The binder covered a surface of a NIPSNAP family protein from Pseudomonadota where helices met β-strands. That surface offered a hydrophobic patch of phenylalanine and leucine, several arginines, and strand backbone available for hydrogen bonding.

Target sequence: MILEERTYTLSTKFTLADYLEPYERIGLPVQRRILGNLVGGFTVEVGQLHSLVHLWGYDSFEERQRRRQELARAPEWVACLDIIRPMIATMENRLLVPTAYSPPLSPSGRA

Starting binder, a 113-residue nanobody: QVQLVESGGGLVQPGRSLRLSCAASGYTFSTQIMAWYRQAPGKQRELVASIFNKRNIYYADSVKGRFTISRDNGKNTVYLQMNSLKPEDTAVYYCNVNDDGYWGQGTQVTVSS

Co-folded model of the target and the binder:
Amino acid sequence: MILEERTYTLSTKFTLADYLEPYERIGLPVQRRILGNLVGGFTVEVGQLHSLVHLWGYDSFEERQRRRQELARAPEWVACLDIIRPMIATMENRLLVPTAYSPPLSPSGRA
Amino acid sequence: QVQLVESGGGLVQPGRSLRLSCAASGYTFSTQIMAWYRQAPGKQRELVASIFNKRNIYYADSVKGRFTISRDNGKNTVYLQMNSLKPEDTAVYYCNVNDDGYWGQGTQVTVSS
Repeated sequence: MILEERTYTLSTKFTLADYLEPYERIGLPVQRRILGNLVGGFTVEVGQLHSLVHLWGYDSFEERQRRRQELARAPEWVACLDIIRPMIATMENRLLVPTAYSPPLSPSGRA
Repeated sequence: QVQLVESGGGLVQPGRSLRLSCAASGYTFSTQIMAWYRQAPGKQRELVASIFNKRNIYYADSVKGRFTISRDNGKNTVYLQMNSLKPEDTAVYYCNVNDDGYWGQGTQVTVSS
């Protein structure tokens, strides 16, 4: 099991609402279906402002790559990226491995 | 803000080698998942290899054992070493960051007699 933390910071030209409206309407449904395990989604209240954090679970790095390749081909996702990509100023990514004491994470729905 | 520049493509005979490079800017490079995709005429773009670090590397089955992905974080560059090239490897090769729809212009690889 791995957890991918994706952190996007938006350009100051846009609000979090500018991003979230099209993302939730167009992108999130296809991402849930193809990636399979959204663990959490957050906005940053203090710290690096104008930022979103999404946590995605996968059984392995190889499964992540297969699922992300399928997502990259999905027309709904491509359409969503055309809208949201201009809003993104920076992106950061971390791959995390749960400790033994971590609360249970949902396994991939497509194990 | 993000720029990706691929290089190293060319025309080579089957069985030869090429090394592709992708210079990235606008990132904290060491925190990114880097990937090579390719697209042959009339086909969908396909993932060839991905790297986050030495322990998190992916290869498509069609290239395992022949291609090696690596990165040099000091130069903000990802590489694809392509050995034992086949005509089936003929495609435009694209660099990609975090699978977020940022693509370079690509570099053409042609494997032909």

All structures and changes in binding described here were predicted, and none was measured. Residues are numbered sequentially along each chain, not by an antibody scheme. Each substitution was made in the working design, the best binder up to that point, and judged against it.

## Design 1: D99Q

Glutamine replaced the binder's CDR3 residue D99, which formed a salt bridge with target R64 and lay against R68. The result was a poorer predicted binder. The new residue could not be placed with confidence, so the explanation is tentative: removing a negative charge beside two arginines was probably costly.

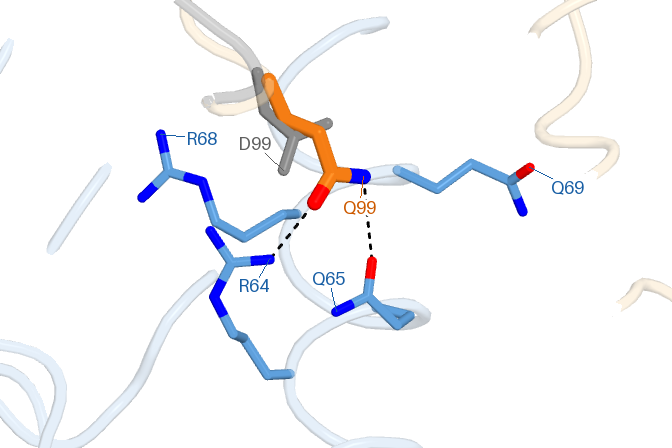
D99Q, with the old side chain in gray, the new one in orange, and target R64, Q65, R68 and Q69 in blue. Only one of the repeated predictions is pictured each time, with dashes for its possible hydrogen bonds; some don't hold up in repeat predictions, and the text doesn't count them.

## Design 2: N56P

In CDR2, N56 rested on target F61 and L95 and was changed to proline. This made a poorer predicted binder, with no reliable pose to interpret. Proline restricts the backbone and lacks an amide hydrogen, either of which may have disturbed the loop.

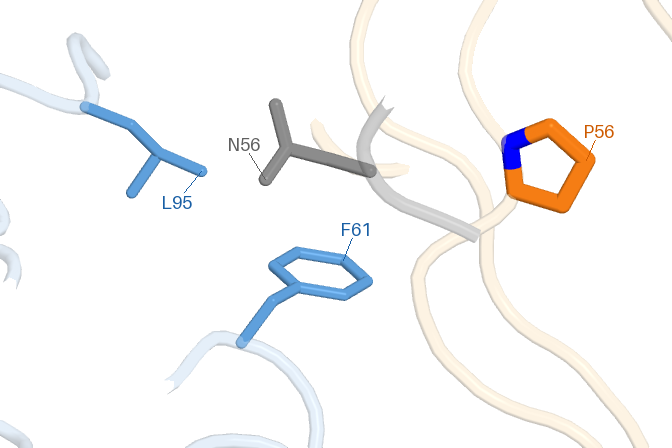
N56P laid onto the earlier design's pose, beside target F61 and L95.

## Design 3: Y58W

CDR2 residue Y58, which lay along target helix residues F61, E62 and Q65, became tryptophan. The variant was a better predicted binder and became the working design. W58 kept those contacts, reached target Q69 and hydrogen-bonded to E62, suggesting that the larger ring covered the helix more fully. Shifts elsewhere may also have mattered: binder D99 gained a salt bridge with target R68, while framework residue L47 lost some contact with the helix.

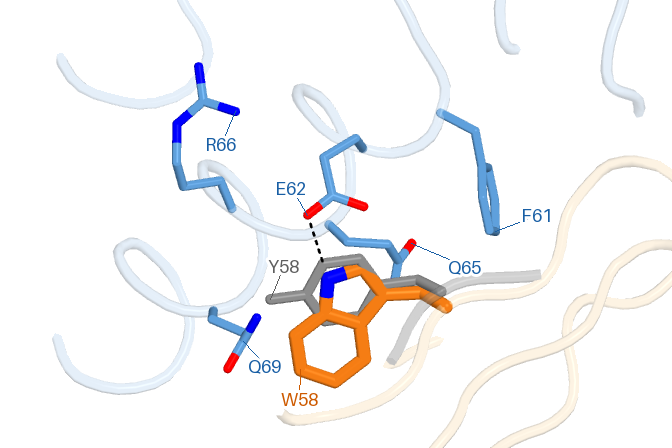
Y58W with target F61, E62, Q65 and Q69.

## Design 4: N56Y

Tyrosine took the place of binder N56 on the patch formed by target F61 and L95. A far better predicted binder resulted, and N56Y was carried forward with Y58W. Y56 touched the same residues, but an aromatic ring probably buried their nonpolar surface better than a small amide had. Elsewhere, binder Y27 gained a hydrogen bond to target E92.

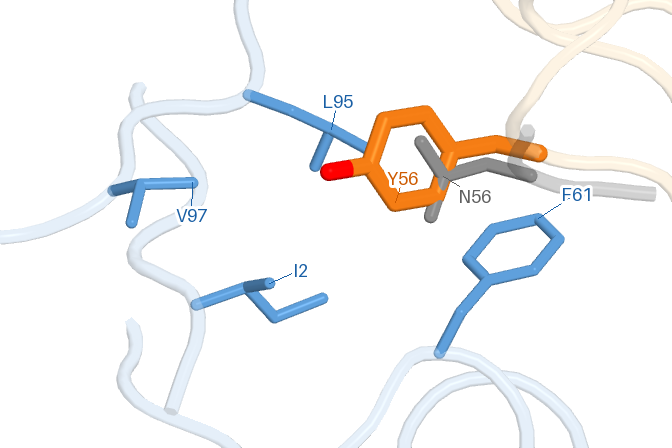
N56Y among target I2, F61, L95 and V97.

## Design 5: D100E

In the working design, CDR3 residue D100 formed a salt bridge with target R68, hydrogen-bonded to W77, and sat against W77 and L81. Lengthening it to glutamate gave a comparable predicted binder, and aspartate was retained. E100 preserved these interactions and added a backbone hydrogen bond to target R85. The site appeared to accept either acid.

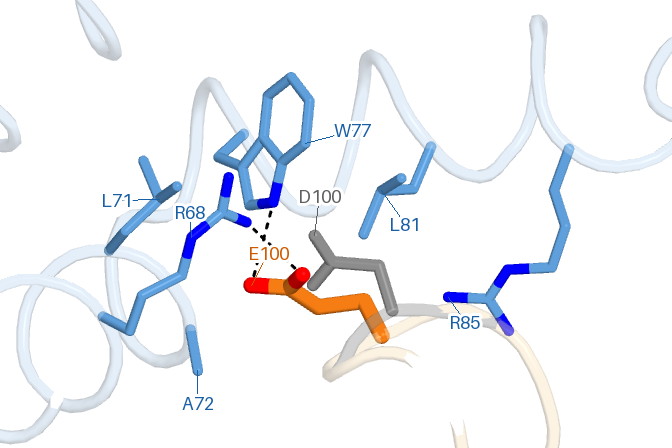
D100E near target R68, W77, L81 and R85.

## Design 6: F52L

Leucine was substituted for CDR2 residue F52, which contacted target F61, R64, N93 and L95. This design was a far poorer predicted binder. L52 reached only L95, and binder I33 also lost contact with target F61. Hydrophobicity alone seemed insufficient where the broad ring had spanned helix and strand.

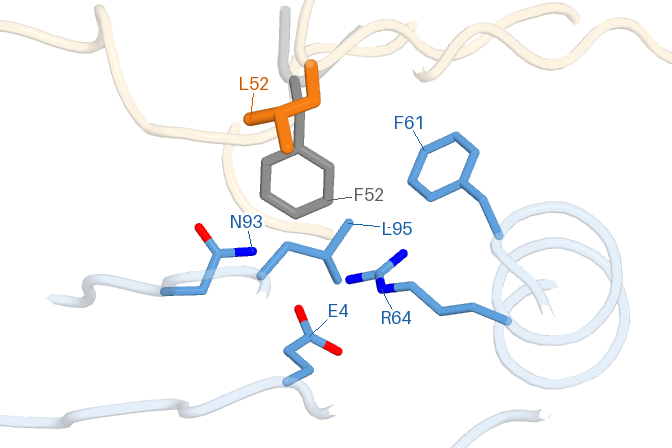
F52L with target F61, R64, N93 and L95.

## Design 7: D100N

Binder D100, paired with target R68 and lying against W77 and L81, was changed to its neutral amide. The substitution produced a much poorer predicted binder. N100 left those partners, instead hydrogen-bonding to target R6 and Y8 and touching M91. Because asparagine is about the size of aspartate, the lost charge was the likeliest cause.

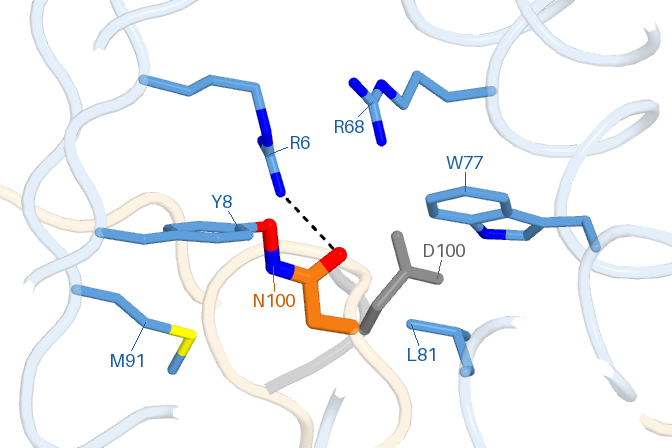
D100N amid target R6, Y8, R68, W77, L81 and M91.

## Design 8: Y27Q

CDR1 residue Y27 touched target T90 and hydrogen-bonded to E92 and the M91 backbone. With glutamine there, the nanobody was about as good a predicted binder, and the working design kept tyrosine. Q27 held the T90 and M91 interactions but not the bond to E92, suggesting that neither that bond nor the ring was essential.

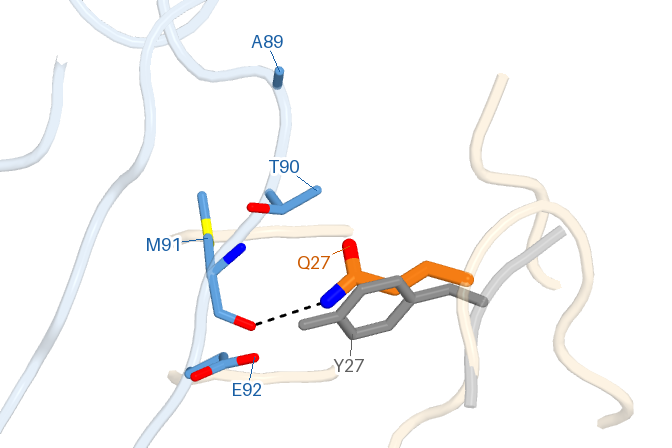
Y27Q beside target A89, T90, M91 and E92.

## Design 9: Y102V

Valine replaced Y102, a CDR3 residue that only grazed target A89, T90 and M91. It yielded a poorer predicted binder. V102 made no lasting contact with the target, so even the tyrosine's light touch may have been useful, although a β-branched residue could also have altered the loop.

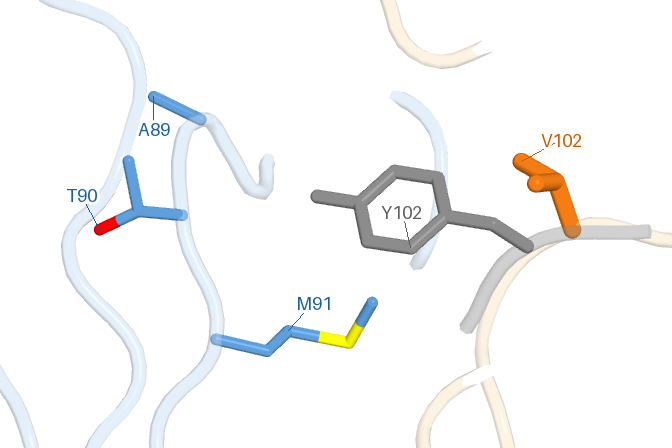
Y102V with target A89, T90 and M91.

## Design 10: I33V

I33 in CDR1, which leaned on target F61, was shortened to valine. The design came out a poorer predicted binder. V33 made a backbone hydrogen bond to target N93 but no longer reached F61. The missing methyl group had probably helped fill the space beside that ring.

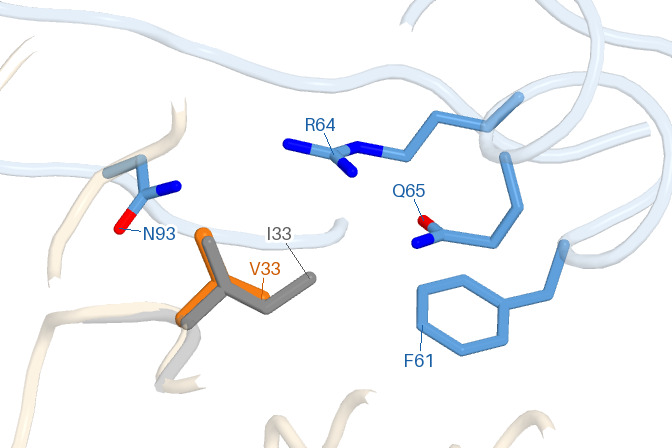
I33V near target F61, R64, Q65 and N93.

## Design 11: D99H

Binder D99 by now formed salt bridges with target R6 and R64 and touched R68, while lying close to the like-charged E4. Histidine in its place made a far poorer predicted binder. H99 stayed against R68 and hydrogen-bonded to target Q65, but both salt bridges disappeared, and binder I33 and F52 lost contact with target F61. As with glutamine, the result pointed to a need for negative charge.

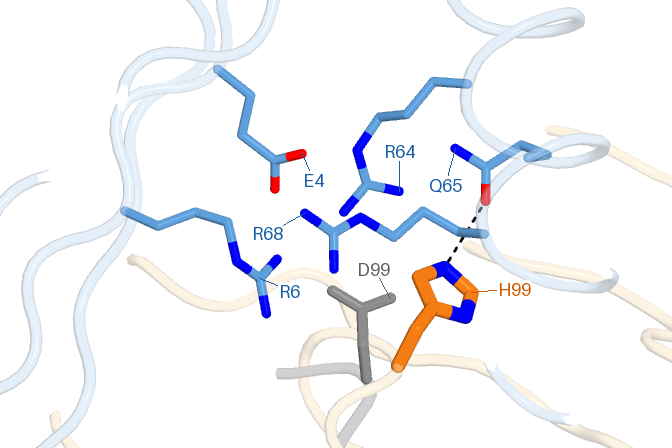
D99H among target E4, R6, R64, Q65 and R68.

## Design 12: N98R

Arginine was introduced at CDR3 residue N98, which hydrogen-bonded to target R6 and N93 and lay against M91. The outcome was a much poorer predicted binder. Its pose was too uncertain to assign contacts, but a long, positive side chain plausibly crowded the site and repelled R6.

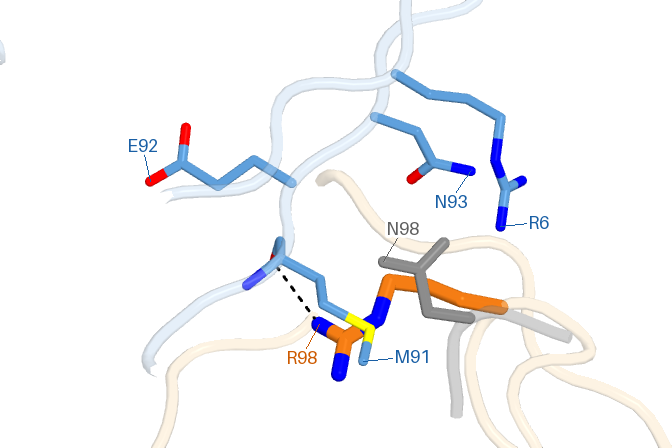
N98R with target R6, M91, E92 and N93.

## Design 13: Y56H

Binder Y56, seated on target F61 and L95, was exchanged for histidine. This variant was a far poorer predicted binder. H56 still touched both residues, so its contacts alone did not explain the drop. The smaller, more polar ring may have covered the patch less well, and binder W58 also lost contact with target F61.

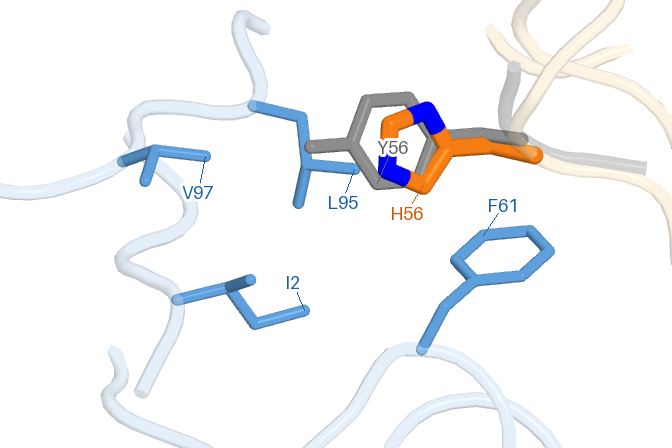
Y56H beside target I2, F61, L95 and V97.

## Design 14: Y56T

The same tyrosine over target F61 and L95 was next replaced with threonine. A far poorer predicted binder emerged. T56 had no consistent contact with the target, presumably because it was too short to reach across the patch.

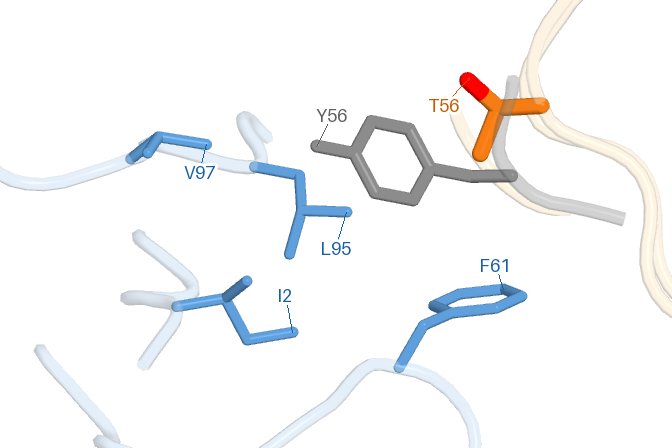
Y56T with target I2, F61, L95 and V97.

## Design 15: Y102W

Binder Y102, in glancing contact with target A89, T90 and M91, was enlarged to tryptophan. This gave a better predicted binder, and Y102W joined N56Y/Y58W in the working design. W102 settled against M91, while binder D100 gained a backbone hydrogen bond to target R85. Taken with the valine result, this suggested that a large ring helped by reaching the methionine.

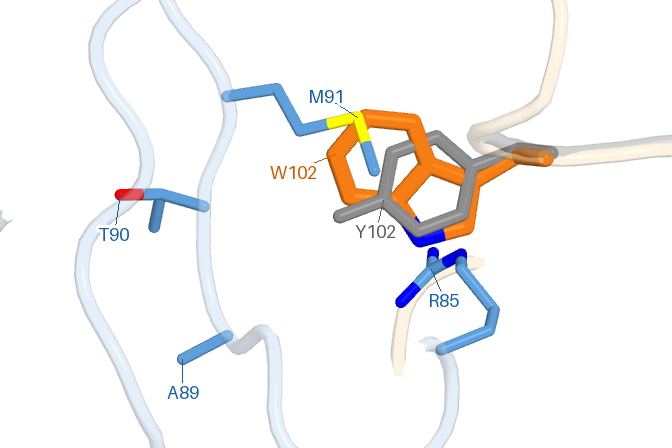
Y102W near target R85, A89, T90 and M91.

## Design 16: D100S

Serine replaced binder D100, which engaged target R68, W77 and L81 and, through its backbone, R85. The nanobody became a much poorer predicted binder. S100 merely brushed L81, and CDR1 lost hydrogen bonds to target E92 and N93. A small neutral side chain apparently supplied neither the charge pairing nor the packing.

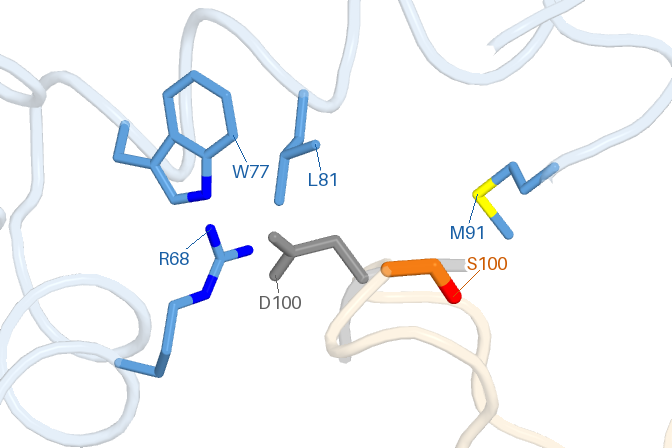
D100S with target R68, W77, L81 and M91.

## Design 17: F52T

Binder F52, spanning target F61, R64, N93 and L95, was reduced to threonine. That left a far poorer predicted binder. T52 retained only F61, and although binder I33 picked up contacts with target N93 and L95, they evidently did not compensate. Like leucine, threonine probably filled too little of the space the ring had occupied.

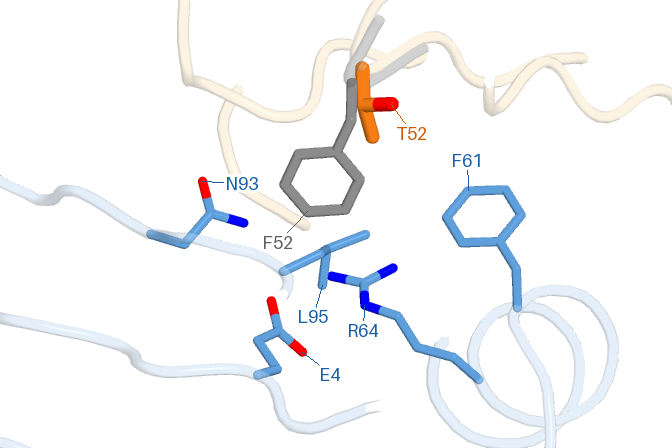
F52T among target F61, R64, N93 and L95.

## Design 18: N98D

Binder N98 touched target M91 and hydrogen-bonded to N93 and, by its backbone, to R6. Converting it to aspartate produced a poorer predicted binder. D98 kept these interactions and even added a salt bridge with R6, so the local contacts did not account for the result. A third consecutive acid in CDR3 may have brought repulsion or been costly to remove from water.

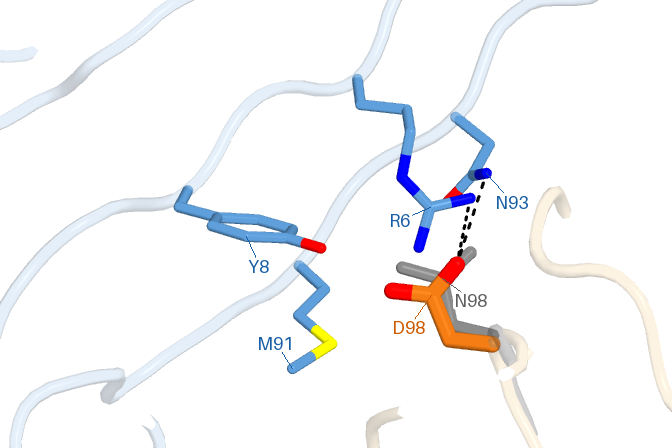
N98D beside target R6, Y8, M91 and N93.

## Design 19: D100P

Proline was placed at binder D100, the partner of target R68, W77, L81 and R85. The design was a poorer predicted binder. P100 lost the salt bridge and hydrogen bonds but nestled against target L81 and M91. That nonpolar contact may explain why the setback was milder than with asparagine or serine.

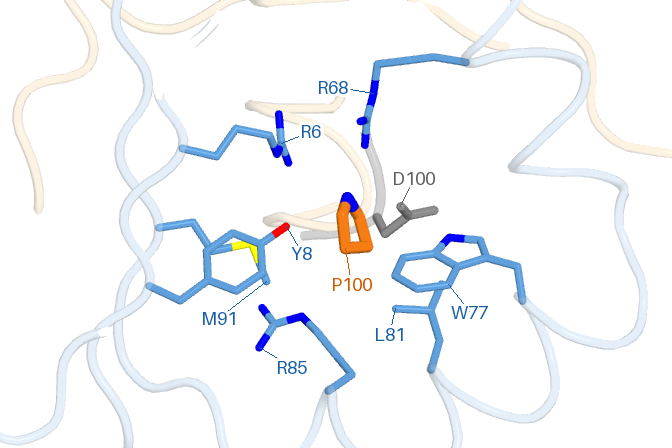
D100P amid target R68, W77, L81, R85 and M91.

## The final design

The best design was N56Y/Y58W/Y102W, a far better predicted binder than the starting nanobody, with a confidently modelled interface.

Final sequence: QVQLVESGGGLVQPGRSLRLSCAASGYTFSTQIMAWYRQAPGKQRELVASIFNKRYIWYADSVKGRFTISRDNGKNTVYLQMNSLKPEDTAVYYCNVNDDGWWGQGTQVTVSS

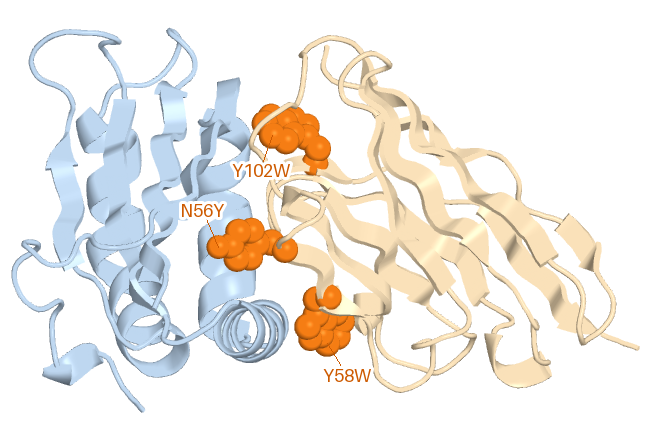
The final complex, with the target in pale blue, the binder in pale orange and the N56Y/Y58W/Y102W side chains as orange spheres.

## What the target wanted from a binder

The predictions favored large aromatic side chains in CDR2. Binder F52 and Y56 covered target F61 and L95, with I33 also on F61, and every smaller replacement at these three positions did worse. Tryptophan was preferred to tyrosine at binder position 58, where it ended up against target Q65 and Q69, and at position 102, against target M91.

In CDR3, the predictions favored acids at positions 99 and 100, the first facing target R6 and R64 and the second R68. Aspartate and glutamate both served at 100, but no neutral replacement tried at either position did. That preference did not extend to binder position 98, where asparagine, hydrogen-bonded to target N93, outperformed both aspartate and arginine. CDR1 supplied hydrogen bonds along the target strand from M91 to N93, and its position 27 accepted glutamine as well as tyrosine.

The changes to avoid, by these predictions, were shrinking the side chains over the hydrophobic patch or at binder position 102, neutralizing 99 or 100, charging 98, and placing proline at 56 or 100.